# Antibody Fv variants against a DUF6974 domain-containing protein

The target was a DUF6974 domain-containing protein from Alphaproteobacteria.

Target sequence: MKKSKLINYTTQDFVSEKELELKLFRWNNIKDKYIPKLKANGILRMVTTKVWNKEGVSRLGYLFEYEDDKAYQKCQPIFQEIERIEKEDQLIKNFGNRGVVLEEYDFRND

Starting Fv, numbered sequentially along each chain: VH: EVTLKESGPALVKPTQTLTLTCTFSGFSISTPVFVVGWIRQPPGKALEWLANIFSEDVKYYNPSLKNRLTISKDTSKNQVVLTMTNMDPVDTATYYCARQKSGSDLVWGQGTMVTVSS VL: DIQMTQSPSSLSASVGDRVTITCLASEDIDIVVAWYQQKPGKAPKLLIYAADLLKSGVPSRFSGSGSGTDYTLTISSLQPEDFATYYCQQDWNYPLTFGGGTKVEIK

Computed backbone of the complex, before any changes:
Amino acid sequence: MKKSKLINYTTQDFVSEKELELKLFRWNNIKDKYIPKLKANGILRMVTTKVWNKEGVSRLGYLFEYEDDKAYQKCQPIFQEIERIEKEDQLIKNFGNRGVVLEEYDFRND
Amino acid sequence: EVTLKESGPALVKPTQTLTLTCTFSGFSISTPVFVVGWIRQPPGKALEWLANIFSEDVKYYNPSLKNRLTISKDTSKNQVVLTMTNMDPVDTATYYCARQKSGSDLVWGQGTMVTVSS
Amino acid sequence: DIQMTQSPSSLSASVGDRVTITCLASEDIDIVVAWYQQKPGKAPKLLIYAADLLKSGVPSRFSGSGSGTDYTLTISSLQPEDFATYYCQQDWNYPLTFGGGTKVEIK
């Protein structure tokens, strides 16, 4: 099991719940084309969350774990294509963070 | 395995309201990240999308049906319900429900025929 | 609203023929398109999604292609069980829309 050296954590704010669900709908219809490409280029884990504890906000959260910075760079063209397909024109803002892993504990495996 | 079954009246008179129910087995509609849709098909004609409802209760409707449609979930019964008002003989069709979690994870019901006549 | 213009509306072909069915979208739907097969009295069956991905269990003689507004379903060697009506559907934007269907008759 490879451990991640770099984690990207991003939030996206949408105009309304309808636009948020449309983005997920488009992703769910195309993800089988792109998930294998991302995996082949060194993404280790992808988590999508619907942020629920912020009233009046339609927000998705993403946690993407990569082998290293090279894997992150290789995945960016793939994400750029996905973003074009999903048409983020109803997106109010996109906050991206990228961190080098300093410490990790995984209690799900032993 | 996930299955869907449409139920409702086989015969409806003009102007009446149609209520159709899609009942799920092997899948709980309390589960996040899915969409359920209703599609109809008049005899010998093309498929027509009617409405979608998402796990988060977001709804979309076919605008050509002039607000005649209401889609809702009943989580206690594990059902999705479609209501269509002011039925007309042109609405005679087979009505399908379908559930999708991904592009490949799509399940259709077998359909229920609804005839609208006096 | 995105209109899907499917052609031909019907065709007759012999077993072993290559069959091509097209859908034209009235605006760019950027591969978010599915193809269905429907036999009489049955619900539609998903064949192709995301323009060119074959659903598991669907024979490899079926394939999809296209981008932008132009999409194609191909049956490389028509079989007797392929008698059916075929529909495209765009899942790009609401309202979701189907093509008018292509009835394939085998002789």
């Amino acid at each position: 099991m490879k451990k991640s050296k770099l984690i990207n954590y991003t939030t996206q704010d949408f105009v309304s719940e309808k636009e948020l669900e449309l983005k997920l709908f488009r992703w769910n219809n195309i993800k089988d084309k792109y998930i294998p490409k991302l995996k082949a280029n060194g993404i280790l884990r992808m988590v999508t969350t619907k942020v629920w504890n912020k009233e009046g906000v339609s927000r998705l959260g993403y946690l993407f774990e990569y082998e290293d910075d090279k894997a992150y760079q290789k995945c960016q063209p793939i994400f750029q294509e996905i973003e074009r397909i999903e048409k983020e024109d109803q997106l109010i803002k996109n906050f991206g963070n990228r961190g080098v892993v300093l410490e990790e504990y995984d209690f799900r495996n032993d | 395995e996930v299955t869907l079954k449409e139920s409702g009246p086989a015969l409806v008179k003009p102007t009446q309201t149609l209520t159709l129910t899609c009942t799920f087995s092997g899948f709980s509609i309390s589960t996040p990240v899915f969409v359920v849709g209703w599609i109809r098909q008049p005899p010998g004609k093309a498929l027509e999308w009617l409405a979608n409802i998402f796990s988060e209760d977001v709804k979309y409707y076919n605008p050509s049906l002039k607000n005649r449609l209401t889609i809702s979930k009943d989580t206690s019964k594990n059902q999705v319900v479609l209501t269509m008002t002011n039925m007309d003989p042109v609405d005679t069709a087979t009505y399908y429900c379908a559930r999708q979690k991904s592009g490949s994870d799509l399940v259709w019901g077998q359909g229920t025929m609804v005839t609208v006549s006096s | 609203d995105i209109q899907m213009t499917q052609s031909p509306s019907s065709l007759s072909a012999s077993v072993g023929d290559r069959v091509t069915i097209t859908c034209l979208a009235s605006e760019d739907i950027d591969i978010v398109v599915a193809w269905y097969q429907q036999k009489p009295g049955k619900a539609p069956k998903l064949l192709i999604y995301a323009a060119d991905l074959l659903k598991s269990g669907v024979p490899s003689r079926f394939s999809g292609s296209g981008s932008g507004t132009d999409y194609t379903l191909t049956i490389s060697s028509l079989q007797p069980e392929d008698f059916a009506t075929y529909y495209c559907q765009q899942d790009w934007n609401y309202p979701l829309t189907f093509g008018g269907g292509t009835k394939v008759e085998i002789k």

All structures and all shifts in binding described here were computed predictions, and none was checked by experiment.

## Heavy CDR-H2 and CDR-H3

The first mutant combined heavy Y60->D with heavy S104->N. In the starting parent, Y60 lay against target K18 and hydrogen-bonded to its backbone, while S104 hydrogen-bonded to target D32. The mutant ranked lower and was set aside. Both new side chains only grazed their partners. The lost contacts probably explained the decline, though the cost could not be divided between the changes.

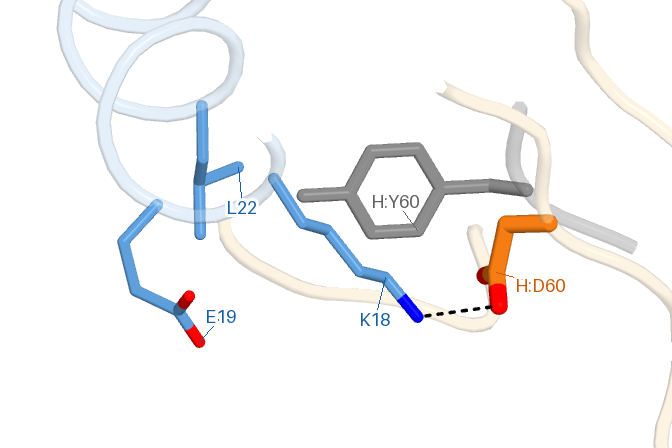
Heavy Y60->D is shown with the old side chain in gray, the new one in orange, and target K18, E19 and L22 in blue. Each close-up shows one of several predicted models, with close polar atoms joined by dashes; the text goes by what most predictions agree on, which may be fewer bonds.

Heavy F54->Y added a hydroxyl to a ring that rested on target E21 and F25. Predicted affinity was lower, so F54 stayed. The pose shifted, and the tyrosine found no stable contact with the target, suggesting that the site could not accommodate a longer side chain with a polar tip.

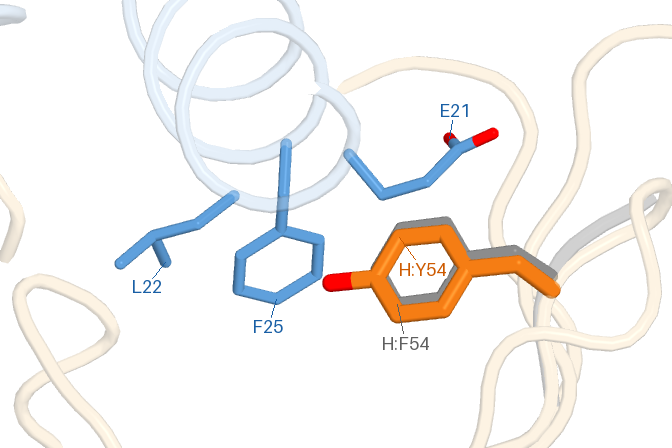
Heavy F54->Y is shown beside target E21, L22 and F25.

## The CDR3 loops

Light W92->L replaced a tryptophan that touched target R26 and K87 and hydrogen-bonded to R26 through its own backbone. The result was a predicted gain, and this mutant became the parent. Leucine kept both interactions with R26 and gave up K87. The contacts alone did not explain the gain, although a smaller side chain may have fitted more easily.

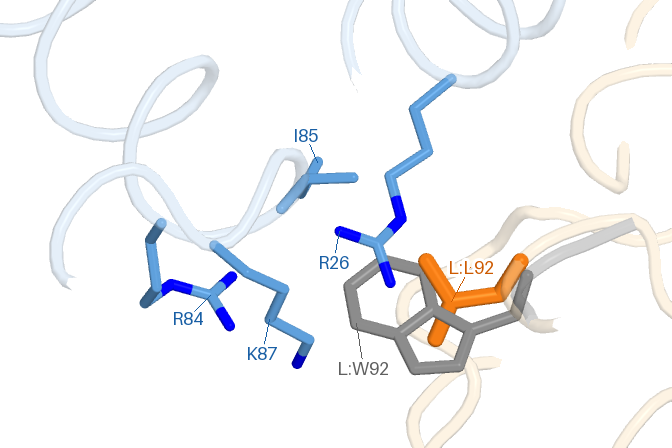
Light W92->L is shown with target R26, R84, I85 and K87.

Heavy S102->L enlarged a residue that only brushed target N28 and K31. It brought a large predicted loss and was dropped. Leucine made fuller contact with both residues, but the hydrogen bonds from heavy G103 to target N28 and from heavy S104 to target D32 disappeared. Light D91 also left target F25, and heavy E56 came near the like charge of target E21. The added bulk apparently bought local contact by disturbing the wider interface.

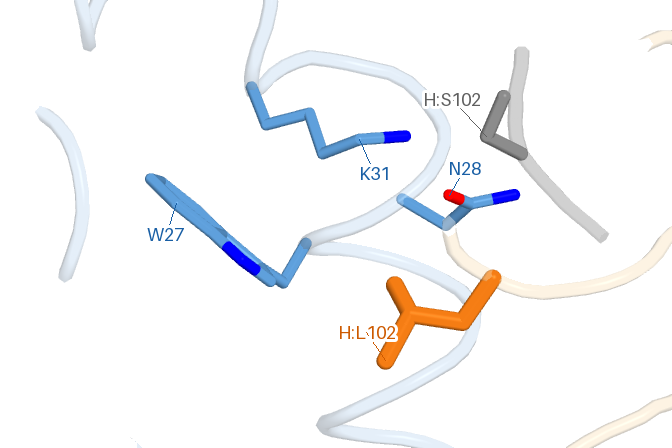
Heavy S102->L is shown near target W27, N28 and K31, with the old binder laid onto the new pose.

## Acidic residues in CDR-H2 and CDR-L1

Heavy E56->S and light D30->M removed two negative charges together. E56 had contacted target E21 and formed a salt bridge with target K50, while D30 had paired with target R84 and K87 and touched I85. The mutant ranked higher, and both changes were carried forward.

Serine now hydrogen-bonded to target E21, methionine lay along target R84 and I85, and light D28 took up a salt bridge with R84. Relief of repulsion between two glutamates and better nonpolar contact were both plausible causes, but neither change was tested alone.

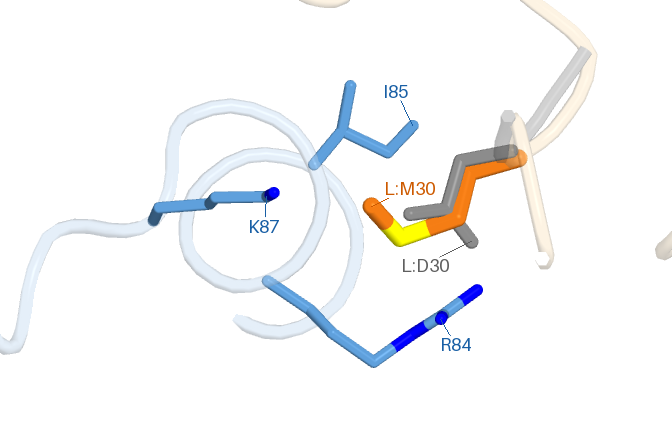
Light D30->M is shown with target R84, I85 and K87.

## The CDR3 loops around target F25 and N29

The next mutant carried heavy Q100->Y and heavy G103->A. Q100 had hydrogen-bonded to target N29, and G103 had shared a backbone-to-backbone hydrogen bond with target N28. Predicted affinity was about the same, and the parent was retained. Tyrosine reached target F25 and bonded to both the side chain and backbone of N29, while alanine kept the N28 bond and touched N29. Heavy S102 also settled against N28, but light D28 lost its salt bridge to target R84. A richer set of local contacts thus gave no net predicted benefit.

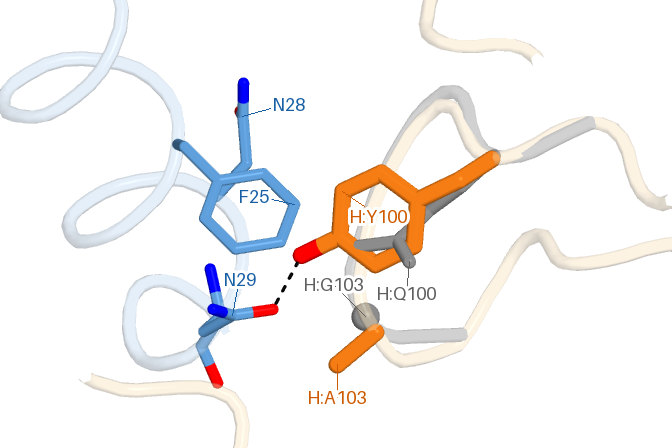
Heavy Q100->Y and G103->A are shown with target F25, N28 and N29.

Heavy G103->T was paired with light Y94->R, altering both the glycine bonded to target N28 and a tyrosine that covered target L22 and F25. This mutant was expected to be a much weaker binder and was discarded. Threonine lost the backbone bond and only skimmed target N29, and arginine scarcely reached F25. Light I31 and L92 lost side-chain contact with target K33 and R26, respectively. A branched residue in a tight loop, a charge on a nonpolar patch, or both could have been responsible.

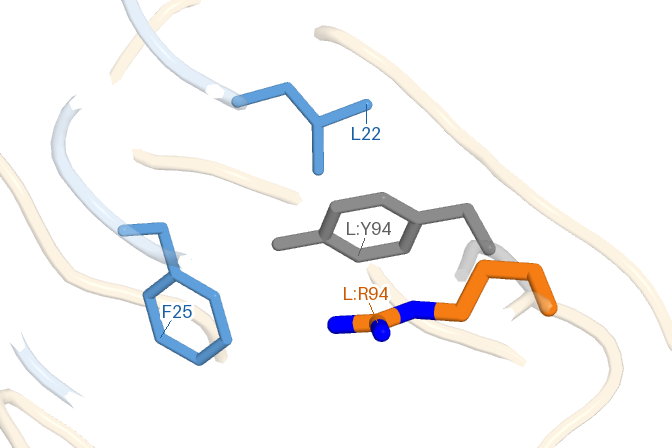
Light Y94->R is shown beside target L22 and F25.

Light D91->L replaced an aspartate whose backbone hydrogen-bonded to target N29. Predicted affinity was higher, and the mutant became the new parent. Leucine nestled against target F25 and N29, although light Y94 lost its contact with F25. Burying a carboxylate strips it of water at a considerable cost, so a nonpolar side chain probably suited the space beside this phenylalanine better.

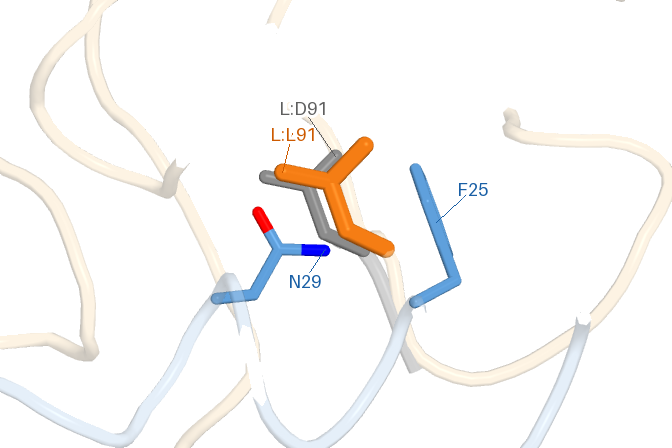
Light D91->L is shown with target F25 and N29.

Heavy K101->D reversed the charge of a residue in marginal contact with target N28. The mutant ranked lower, and lysine was kept. Aspartate made the same faint contact, so the contacts offered no explanation. An effect on loop shape or longer-range electrostatics was possible.

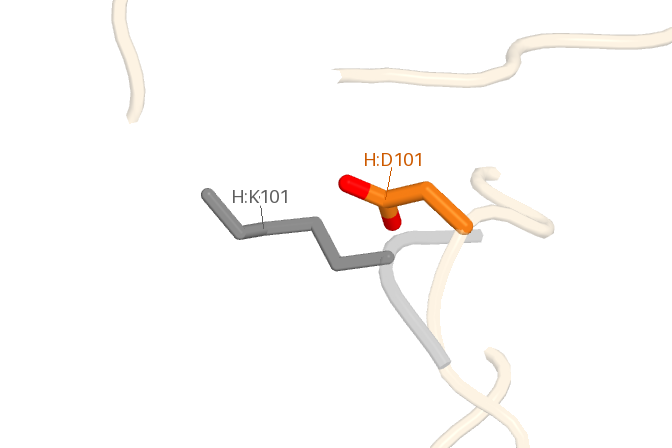
Heavy K101->D is shown with no target residue close enough to be drawn.

Light L91->Y and light L92->W put aromatic rings in place of two leucines, the first touching target F25 and N29 and the second target R26. The pair was expected to reduce affinity, and both leucines stayed. The rings preserved those contacts, tryptophan added target K87 and a hydrogen bond to the backbone of target I85, and light Y94 regained F25. These contacts did not account for the loss. It agreed with the earlier preference for leucine at light 92, but the tyrosine's share remained unknown.

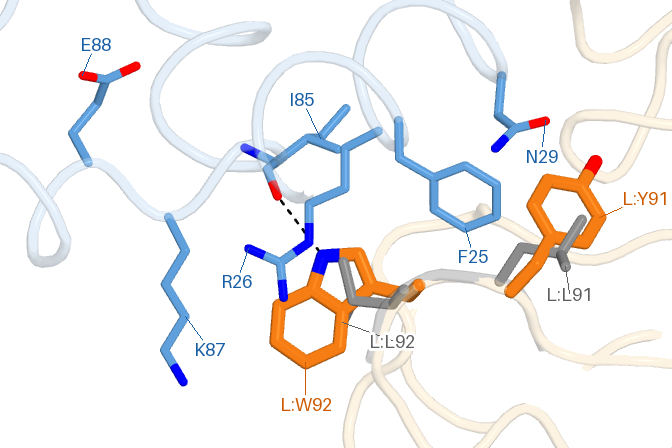
Light L91->Y and L92->W are shown with target F25, R26, N29, I85, K87 and E88.

Heavy G103->A was then made alone, at the glycine bonded to the backbone of target N28. It ranked level with the parent and was not adopted. Alanine kept that bond and added contact with target N29, and light Y94 returned to target F25, but heavy S104 lost its bond to target D32. There seemed to be room for a methyl group, with gains and losses roughly cancelling.

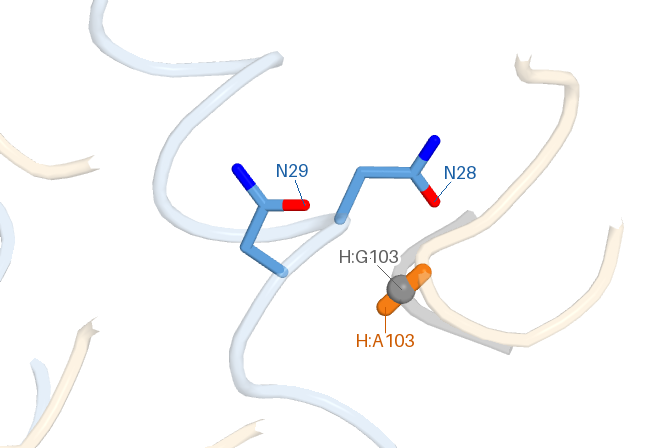
Heavy G103->A is shown beside target N28 and N29.

## The aromatic residues of CDR-H2

Heavy Y60->F removed the hydroxyl from the tyrosine that lay on target K18 and bonded to its backbone. Predicted affinity was essentially unchanged, and the parent stood. Phenylalanine kept the contact with K18 without the hydrogen bond, which therefore appeared to contribute little.

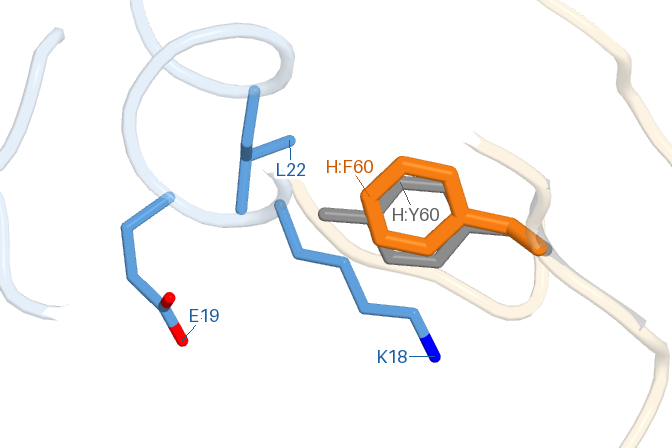
Heavy Y60->F is shown with target K18, E19 and L22.

Heavy F54->L exchanged the ring resting on target E21 and F25 for a smaller aliphatic group. Neither a gain nor a loss was predicted, so F54 remained. Leucine held on to E21 but no longer reached F25. Taken with the tyrosine mutant, this suggested that the position tolerated a smaller nonpolar residue better than an added hydroxyl.

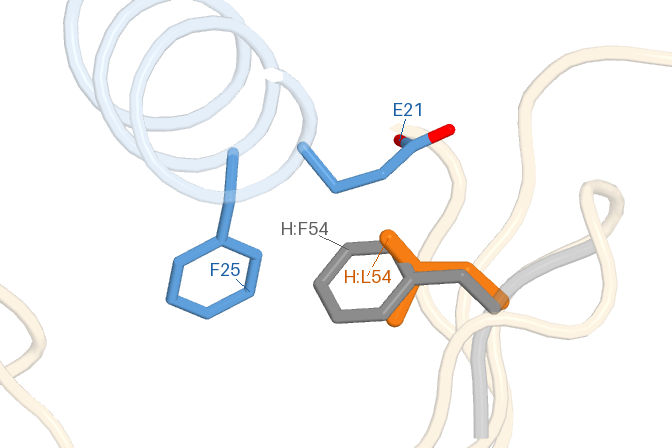
Heavy F54->L is shown beside target E21 and F25.

## The light framework and the CDR1 loops

Light Y49->R altered a framework tyrosine that leaned on target D32 and hydrogen-bonded to it. The outcome was a predicted loss, and the change was rejected. Arginine stayed against D32 and formed a salt bridge. A flexible, strongly hydrated side chain may have paid more to take up this position than the charge pair returned.

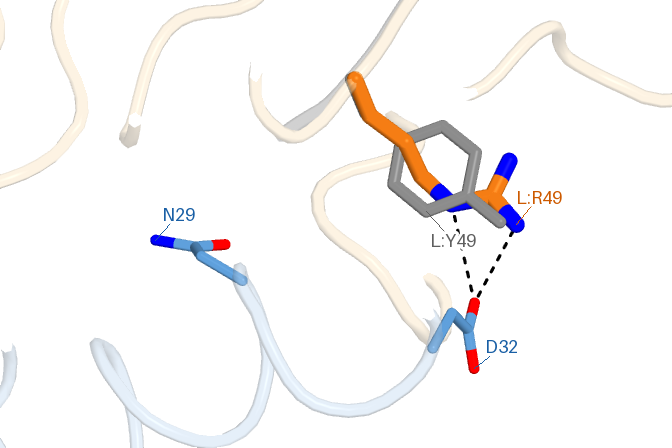
Light Y49->R is shown with target N29 and D32.

Heavy V33->L lengthened a side chain that hardly reached target N28. The mutant ranked alongside the parent, which was kept. Leucine made only a glancing contact with target L24, so the position seemed too peripheral for this change to matter.

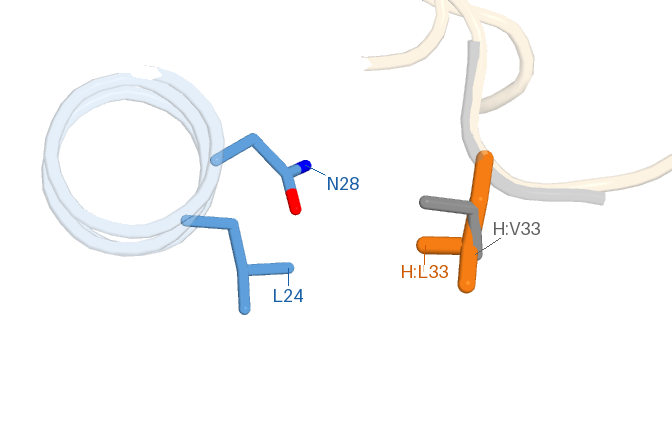
Heavy V33->L is shown near target L24 and N28.

Light M30->N put a short amide in place of the methionine spanning target R84, I85 and E88. The mutant was expected to bind about as well as the parent, and methionine stayed. Asparagine touched I85 and hydrogen-bonded to its backbone, perhaps making up for the smaller nonpolar surface. A hydrophobic residue was apparently not required here.

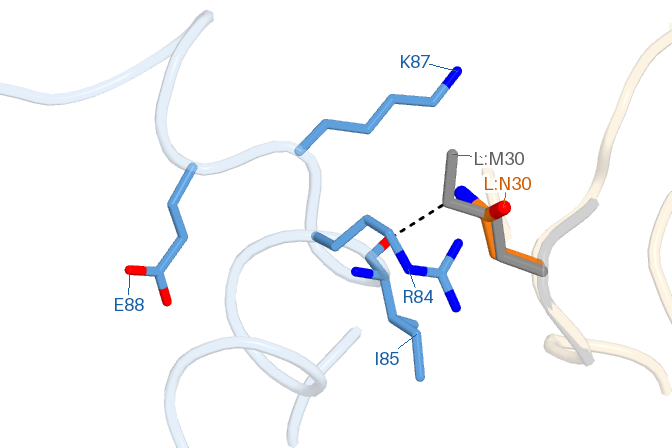
Light M30->N is shown with target R84, I85, K87 and E88.

Light Y49->K again replaced the tyrosine bonded to target D32. This mutant ranked lower and was not kept. Lysine formed a salt bridge with D32, and heavy S102 and light A50 gained contacts with target K31 and K33, respectively. However, heavy G103 and S104 lost their hydrogen bonds to target N28 and D32. Because arginine had also ranked lower without those losses, the likelier common cause was the exchange of a rigid ring for a flexible cation.

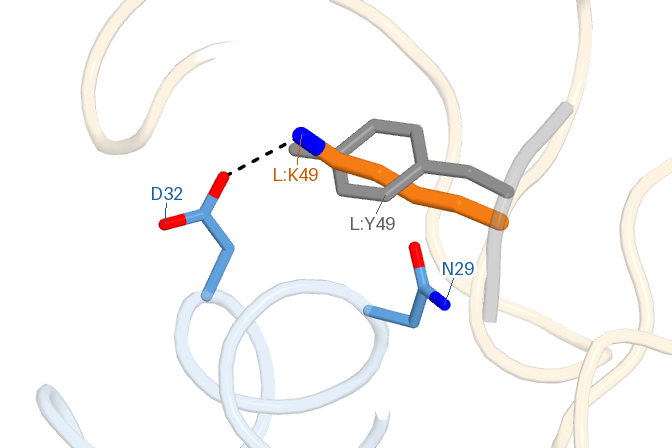
Light Y49->K is shown with target N29 and D32.

Light D28->S removed a carboxylate that, in this parent, only grazed target R84. Predicted affinity held steady, and the parent was retained. Serine had no lasting contact with the target, consistent with a minor role for this position.

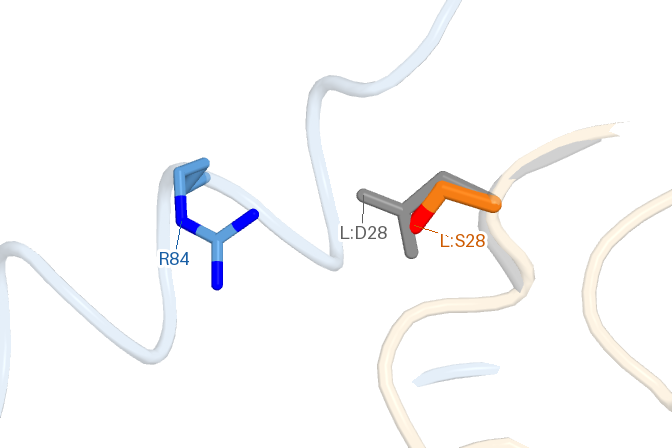
Light D28->S is shown near target R84.

## The whole interface

The best design carried heavy E56->S with light D30->M, D91->L and W92->L. It ranked far higher than the starting Fv, and its interface was predicted with confidence.

Final sequences: VH: EVTLKESGPALVKPTQTLTLTCTFSGFSISTPVFVVGWIRQPPGKALEWLANIFSSDVKYYNPSLKNRLTISKDTSKNQVVLTMTNMDPVDTATYYCARQKSGSDLVWGQGTMVTVSS VL: DIQMTQSPSSLSASVGDRVTITCLASEDIMIVVAWYQQKPGKAPKLLIYAADLLKSGVPSRFSGSGSGTDYTLTISSLQPEDFATYYCQQLLNYPLTFGGGTKVEIK

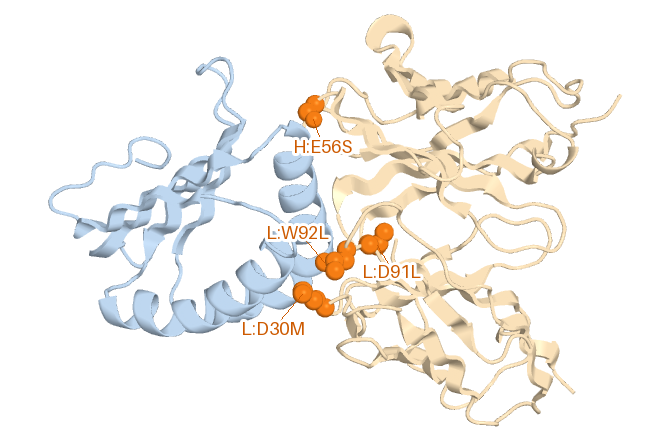
The final complex is shown with the target in pale blue, the binder in pale orange, and the side chains that differ from the start as orange spheres.

The predictions favored a largely nonpolar surface around target L22 and F25, supplied by heavy V35 and F54 and light L91, Y94 and L96. Leucine was preferred to aspartate at light 91, and to tryptophan at light 92 beside target R26. Heavy 54 accepted phenylalanine or leucine, and heavy 60 accepted tyrosine or phenylalanine against target K18.

Around this core, the favored design used heavy Q100, G103 and S104 to hydrogen-bond to target N29, N28 and D32, with small residues at heavy 102 and 103. Light Y49 held target D32, and light D52 paired with target K33. Neutral residues at heavy 56 and light 30 were favored as a pair over the original acids, with methionine or asparagine serving at light 30.

The predictions argued most strongly against leucine at heavy 102 and against threonine at heavy 103 combined with arginine at light 94. They also disfavored tyrosine at heavy 54, aspartate at heavy 101, a cation at light 49, paired aromatics at light 91 and 92, and heavy Y60->D together with S104->N. Overall, they favored side chains of suitable size and polarity over those that merely added contacts or salt bridges.